# Mutations in a minibinder against a Corynebacterium glutaredoxin family protein

A loop tryptophan with acidic neighbours marked the site studied on the target, a glutaredoxin family protein from Corynebacterium. All structures and binding effects below were model predictions, and experiments might show otherwise.

Target sequence: MIENFSTQPQTPTHHPTHHVDFVSRSTCGSCQRVLAQIRPVVDRFGATLRVIEVDADGVDQEWAMEFGDRVPVVLVDDEEIGCWEIDNEELIDALQG

Starting binder, 91 residues: SVDAFLASLSRSQKEQLLARVRRETRITRREHRVKFLQILALRKQLAEEGGNDPEIIRQIIRLQIIREIHKMIIKRLKSLRESILQSIANQ

Co-folded model of the target and the binder:
Amino acid sequence: MIENFSTQPQTPTHHPTHHVDFVSRSTCGSCQRVLAQIRPVVDRFGATLRVIEVDADGVDQEWAMEFGDRVPVVLVDDEEIGCWEIDNEELIDALQG
Amino acid sequence: SVDAFLASLSRSQKEQLLARVRRETRITRREHRVKFLQILALRKQLAEEGGNDPEIIRQIIRLQIIREIHKMIIKRLKSLRESILQSIANQ
Repeated sequence: MIENFSTQPQTPTHHPTHHVDFVSRSTCGSCQRVLAQIRPVVDRFGATLRVIEVDADGVDQEWAMEFGDRVPVVLVDDEEIGCWEIDNEELIDALQG
Repeated sequence: SVDAFLASLSRSQKEQLLARVRRETRITRREHRVKFLQILALRKQLAEEGGNDPEIIRQIIRLQIIREIHKMIIKRLKSLRESILQSIANQ
């Protein structure tokens, strides 16, 4: 019993799990504040969260090339939903889709 | 001022304006990525051809300027969106 299956949902699902990328840079003064702002929303919707530090060793340089001068950038399922300051309502809309 | 103009609009007019601002922001973000992909393709071509073709370099620079313009547009649209949302909230 249990709630297992997450119940039962090991069979499908009514709502897909979304994936959030948070693109950040060490020189970004607002990035930690914005990450803290969006994390509760991401957690509330059960989405995964990956933080991409564009200057970290091993990170593909294309992240810095595309986004590095606009951090922080938030993508949901590989589509950018905002940069610099993030409106939580836009993030929620993306996570409900 | 923008705030005075917004205060003169009905709620329905503010919501229509907000929808237009959101649409223009999405269009601009899409074009910004398209130009980035074009820059990537040109950088690969430049590397394959020895790294110094001035016409390819010039094309990359033009695309970079366009992407700078996109960033200015996105920043202004974001500011306007925030003003519209604040004006709606003040009703």

The binder faced the target with its second and third helices. Each variant was made from, and compared with, the incumbent, meaning the best design up to that point.

(1) With F to R at position 36 and K to R at position 75, the variant's predicted grip was far looser. In the incumbent, F36 on helix 2 lay against target M65 and E66, and K75 on helix 3 against target W84. The variant could not be placed reliably, and the effects of the two mutations could not be separated.

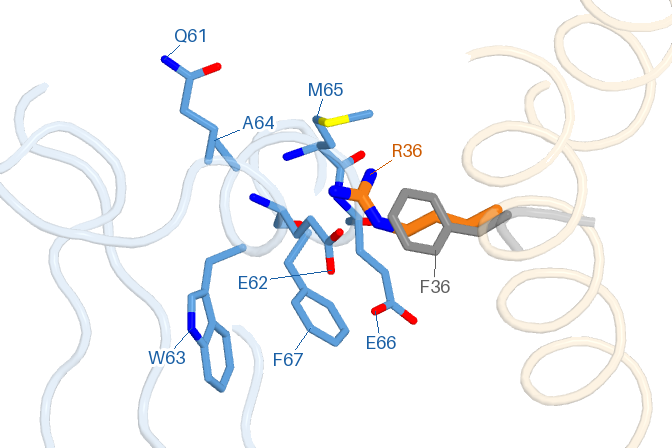
F to R at position 36, overlaid on the earlier pose, with the old side chain gray, the new one orange and target residues, including M65 and E66, blue. The close-ups each come from a single predicted structure, whose polar contacts are dashed; the text goes by what most predictions agree on, which may be fewer bonds.

(2) The F to E substitution at position 36 greatly reduced predicted affinity. No dependable complex emerged. Glutamate probably both gave up the ring's packing against target M65 and E66 and brought a negative charge to an already acidic helix.

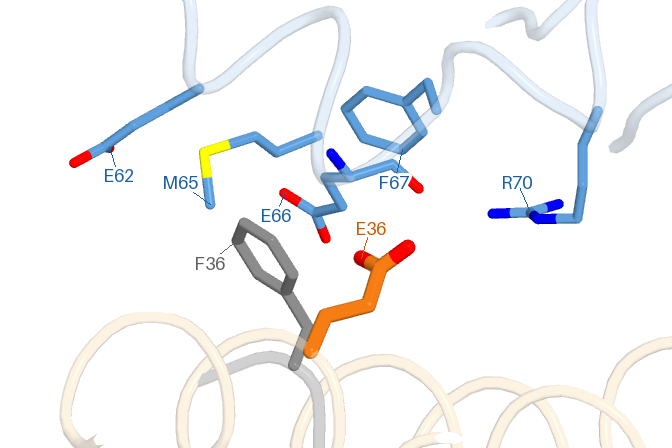
F to E at position 36, overlaid on the earlier pose near target E62, M65 and E66.

(3) When the binder took on L to N at position 40, its modelled engagement was impaired. On helix 2, leucine had rested against target E62 and M65, whereas asparagine only hydrogen-bonded to E62. The polar bond apparently did not repay the lost nonpolar contact.

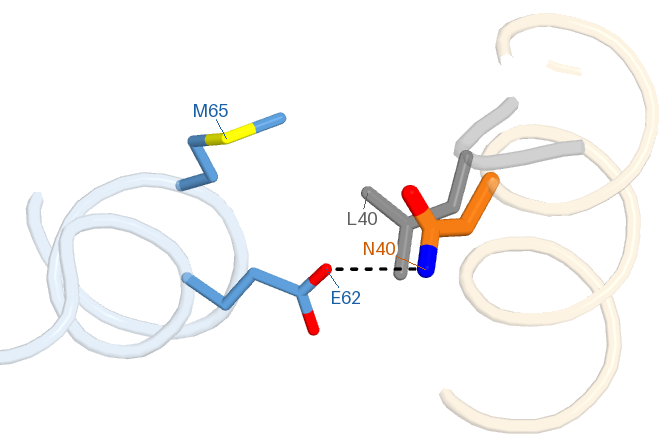
L to N at position 40, beside target E62 and M65.

(4) Within the binder, R to F at position 30 decreased computed affinity. Neither side chain at this helix 2 position touched the target consistently, so the contacts did not explain the result.

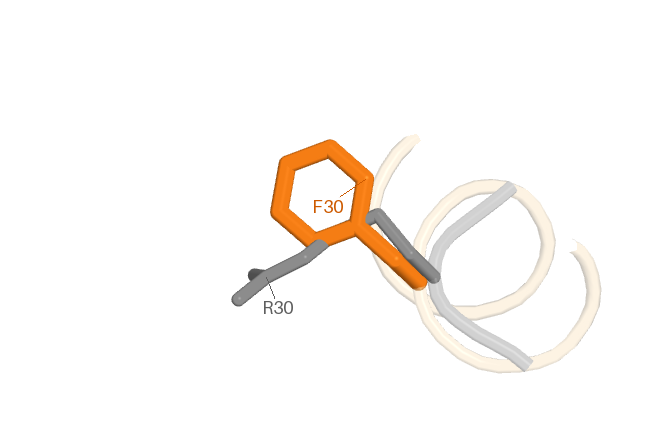
R to F at position 30, with no target residue near enough to be drawn.

(5) With F to G at position 36 and R to Y at position 81 in place, the binder was predicted to fall far short of the incumbent. Its placement was uncertain. Glycine removed the ring that had covered target M65, and tyrosine lacked the charge with which R81, on helix 3, had formed salt bridges to target D87 and E90. Either loss could have contributed.

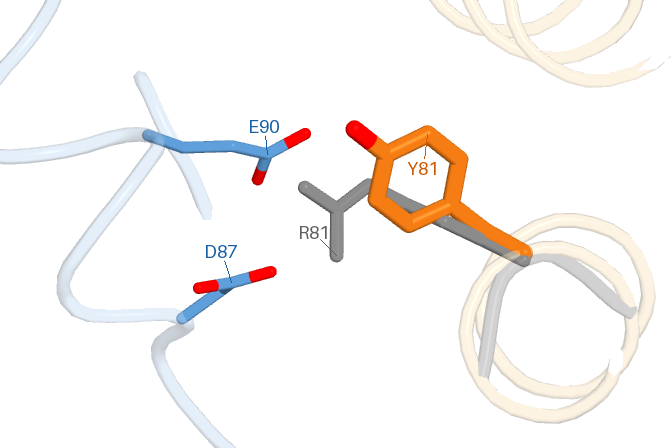
R to Y at position 81, overlaid on the earlier pose near target D87 and E90.

(6) The variant carrying L to Y at position 40 and I to F at position 74 had a much looser modelled grip. L40 had fitted against target E62 and M65, while I74 on helix 3 had only grazed target C83 and W84. Both replacements added bulk, but without a trustworthy complex, crowding remained a conjecture.

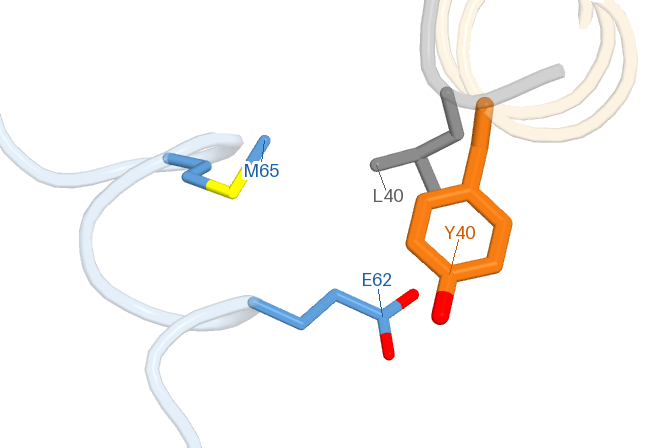
L to Y at position 40, with target E62 and M65.

(7) The L to F substitution at position 40 sharply reduced predicted affinity and left the binding geometry unresolved. Since phenylalanine is also nonpolar, the surface at target E62 and M65 seemed to favor leucine's size and shape as well as its hydrophobicity.

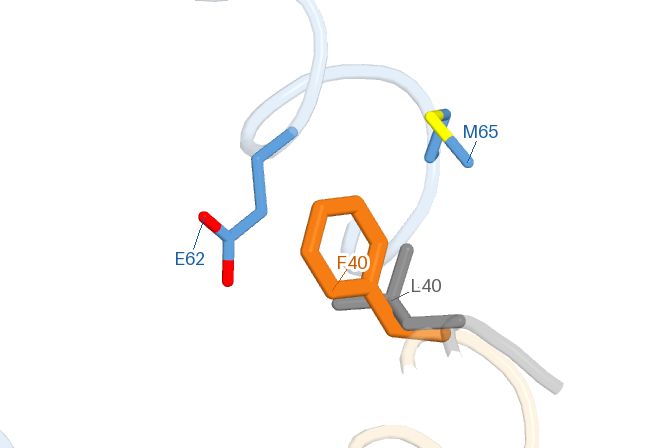
L to F at position 40, with target E62 and M65.

(8) Given F to Q at position 36, the binder's expected engagement was severely impaired, and no reliable arrangement was found. Glutamine is neutral, so charge repulsion alone could not account for the results at this position. Loss of the ring against target M65 and E66 was a likelier common factor.

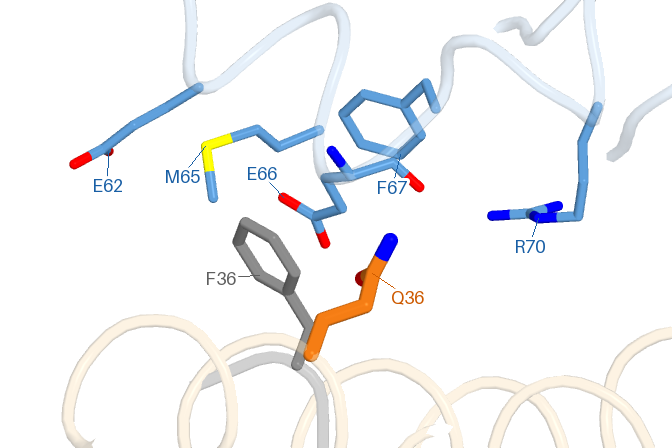
F to Q at position 36, overlaid on the earlier pose near target M65 and E66.

(9) Together, F to Y at position 36 and R to F at position 43 greatly decreased computed affinity. Y36 still lay against target M65 and E66, but position 43 on helix 2 lost its contact with M65, and binder L40 came away from target E62. Keeping a ring at position 36 was therefore not sufficient, although the added hydroxyl and the loss of arginine could not be judged separately.

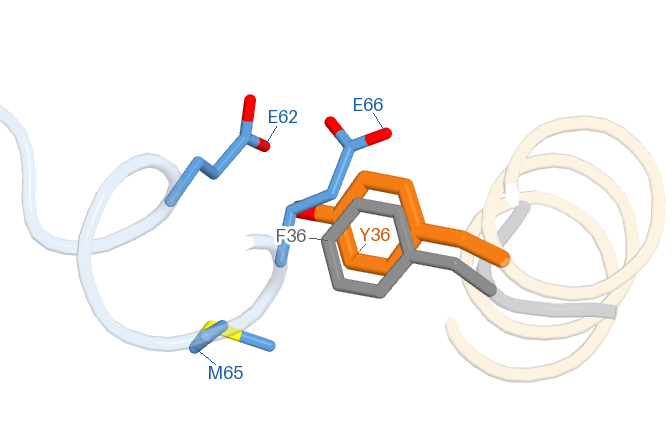
F to Y at position 36, beside target E62, M65 and E66.

(10) With R to F at position 29 in place, the binder was predicted to outbind the incumbent, and the mutation was carried forward. R29 on helix 2 had lain along target E80 and I81, with a salt bridge to the former and a hydrogen bond to the latter's backbone. Phenylalanine gave up both polar bonds but extended the packing to target G82, whose lack of a side chain may have let a flat ring settle on the strand. Binder R22 and R26 also gained salt bridges to target D93 and E79, respectively, and binder H32 now packed against target R70.

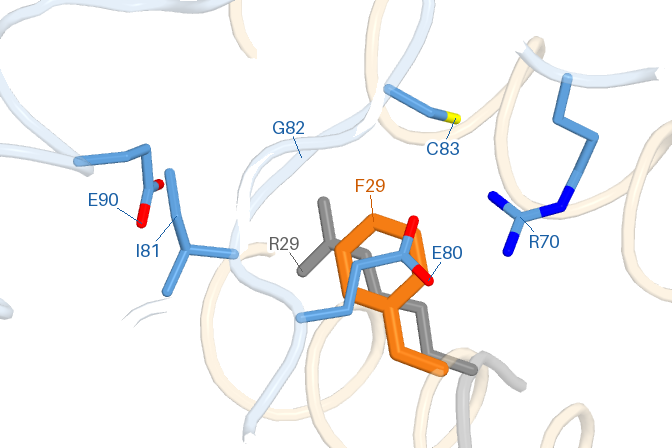
R to F at position 29, with target E80, I81, G82 and C83.

(11) After R to H at position 30 and H to Y at position 32, the predicted grip was far looser. In the new incumbent, R30 paired with target E79, and H32, also on helix 2, both hydrogen-bonded to and leaned on target R70. The variant had no well-defined placement. Lost charge at position 30 and added bulk at position 32 were both plausible causes.

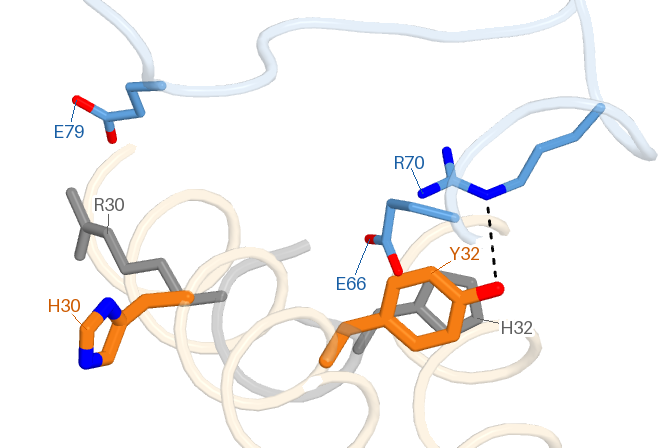
R to H at position 30 and H to Y at position 32, with target E66, R70 and E79.

(12) The R to N substitution at position 33 greatly reduced modelled affinity. From helix 2, arginine had formed a salt bridge with target E66 and a hydrogen bond to the backbone of target D78. Short, neutral asparagine probably could not replace that link, though no convincing complex was available to confirm this.

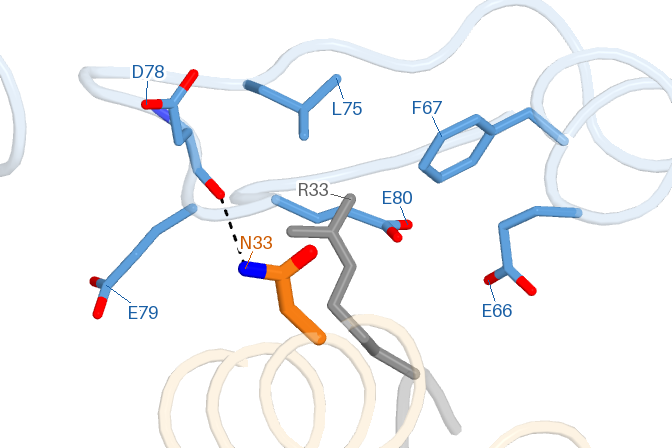
R to N at position 33, near target E66, D78, E79 and E80.

(13) When the binder took on L to K at position 85, its predicted engagement was enhanced, and this variant became the incumbent. Leucine, late in helix 3, had only brushed target D87, whereas lysine formed a salt bridge with it, suggesting that a positive charge suited this acidic loop. Binder F29 also reached target C83, while binder R26 lost its bridge to target E79 and binder K78 its packing against C83.

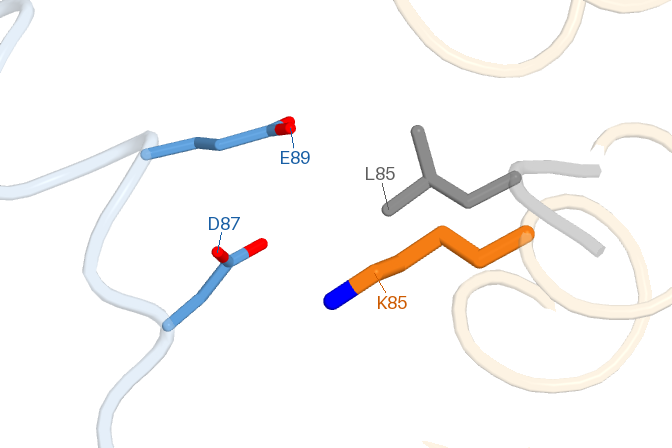
L to K at position 85, beside target D87 and E89.

(14) Within the binder, R to H at position 33 with I to Y at position 74 steeply decreased computed affinity. The binder sat differently on the target. H33 lacked arginine's links to target E66 and D78, instead touching G82 and hydrogen-bonding to the backbone of C83 and E85. Position 74 moved from faint contact with target C83 and W84 to faint contact with E90. The new bonds apparently did not compensate, and neither mutation was tested alone.

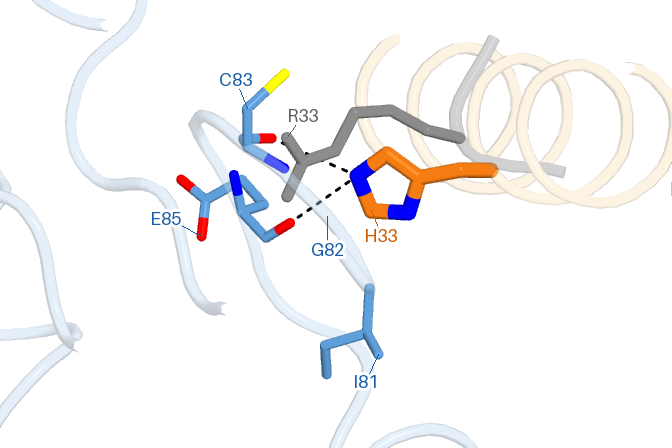
R to H at position 33, with the old binder overlaid on the new pose near target I81, G82, C83 and E85.

(15) With R to L at position 33 and K to L at position 78 in place, the binder was predicted to underperform the incumbent by a wide margin. L33 scarcely reached target E66. On helix 3, K78 had rested on target W84 and hydrogen-bonded to the backbone of C83 and E85, whereas L78 merely skimmed all three. The lost polar bonds seemed to outweigh new contacts from binder F36, R67 and R81 to target E62, E66 and E85, respectively.

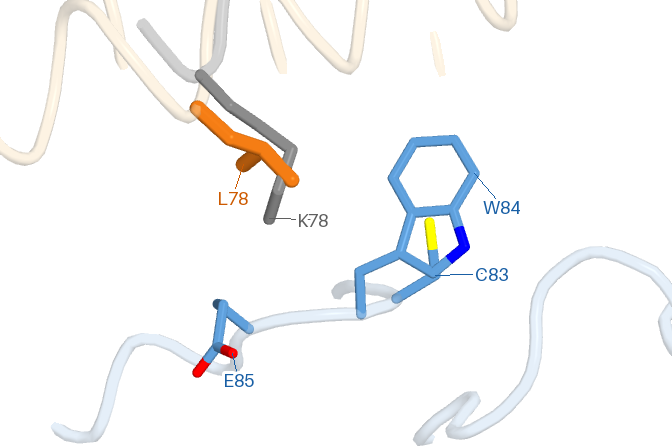
K to L at position 78, with target C83, W84 and E85.

(16) The variant with K to Y at position 75 and K to N at position 78 had a tighter predicted grip, and both mutations were kept. Y75 touched target W84 less than lysine had, and N78 retained only the hydrogen bond to the target C83 backbone. Binder R33 gained packing against target E66 but lost its bond to D78, and binder R81 gained packing against target D87. The sparser contacts at the mutated positions did not explain the gain, which may have arisen from these shifts elsewhere.

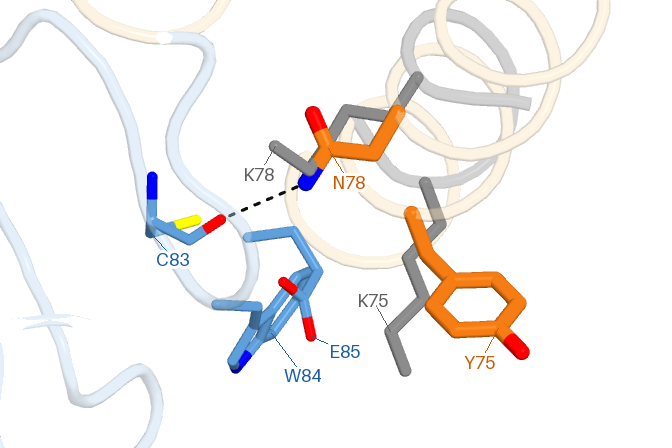
K to Y at position 75 and K to N at position 78, with target C83, W84 and E85.

Variant 16 was the best design overall, differing from the start by F29, Y75, N78 and K85. Its predicted binding was far better than that of the start, and its interface was modelled with confidence.

Final binder: SVDAFLASLSRSQKEQLLARVRRETRITFREHRVKFLQILALRKQLAEEGGNDPEIIRQIIRLQIIREIHKMIIYRLNSLRESIKQSIANQ

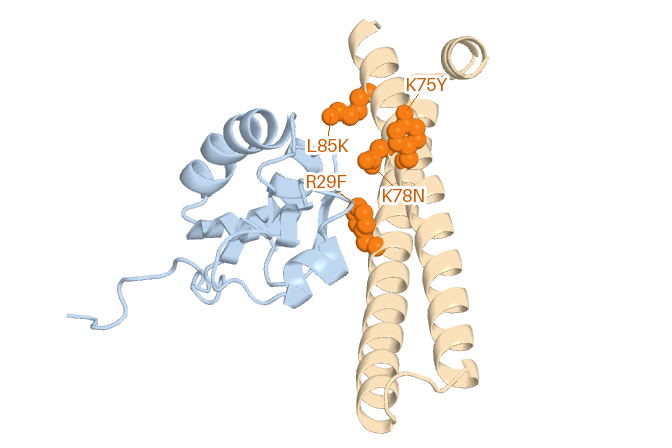
The final complex, with the target pale blue, the binder pale orange and the side chains that differ from the start as orange spheres.

The predictions favored a binder with a few well-fitted nonpolar side chains set among positive charges. On helix 2, they favored phenylalanine at position 29 over the target strand from E80 to C83, phenylalanine at position 36 against target M65 and E66, and leucine at position 40 beside target E62. They also favored arginine at position 33 for target E66 and lysine at position 85 for target D87.

Evidence for other positions was less direct. In the final model, binder R22, R26, R30, K71 and R81 paired with target acidic residues, binder H32 met target R70, and binder I74 lay against target W84. Position 78 appeared to suit a hydrogen-bonding side chain able to reach the target C83 backbone. The predictions disfavored glutamate or glutamine at position 36, asparagine or an aromatic ring at position 40, and every variant that gave up the arginine at position 30 or 33.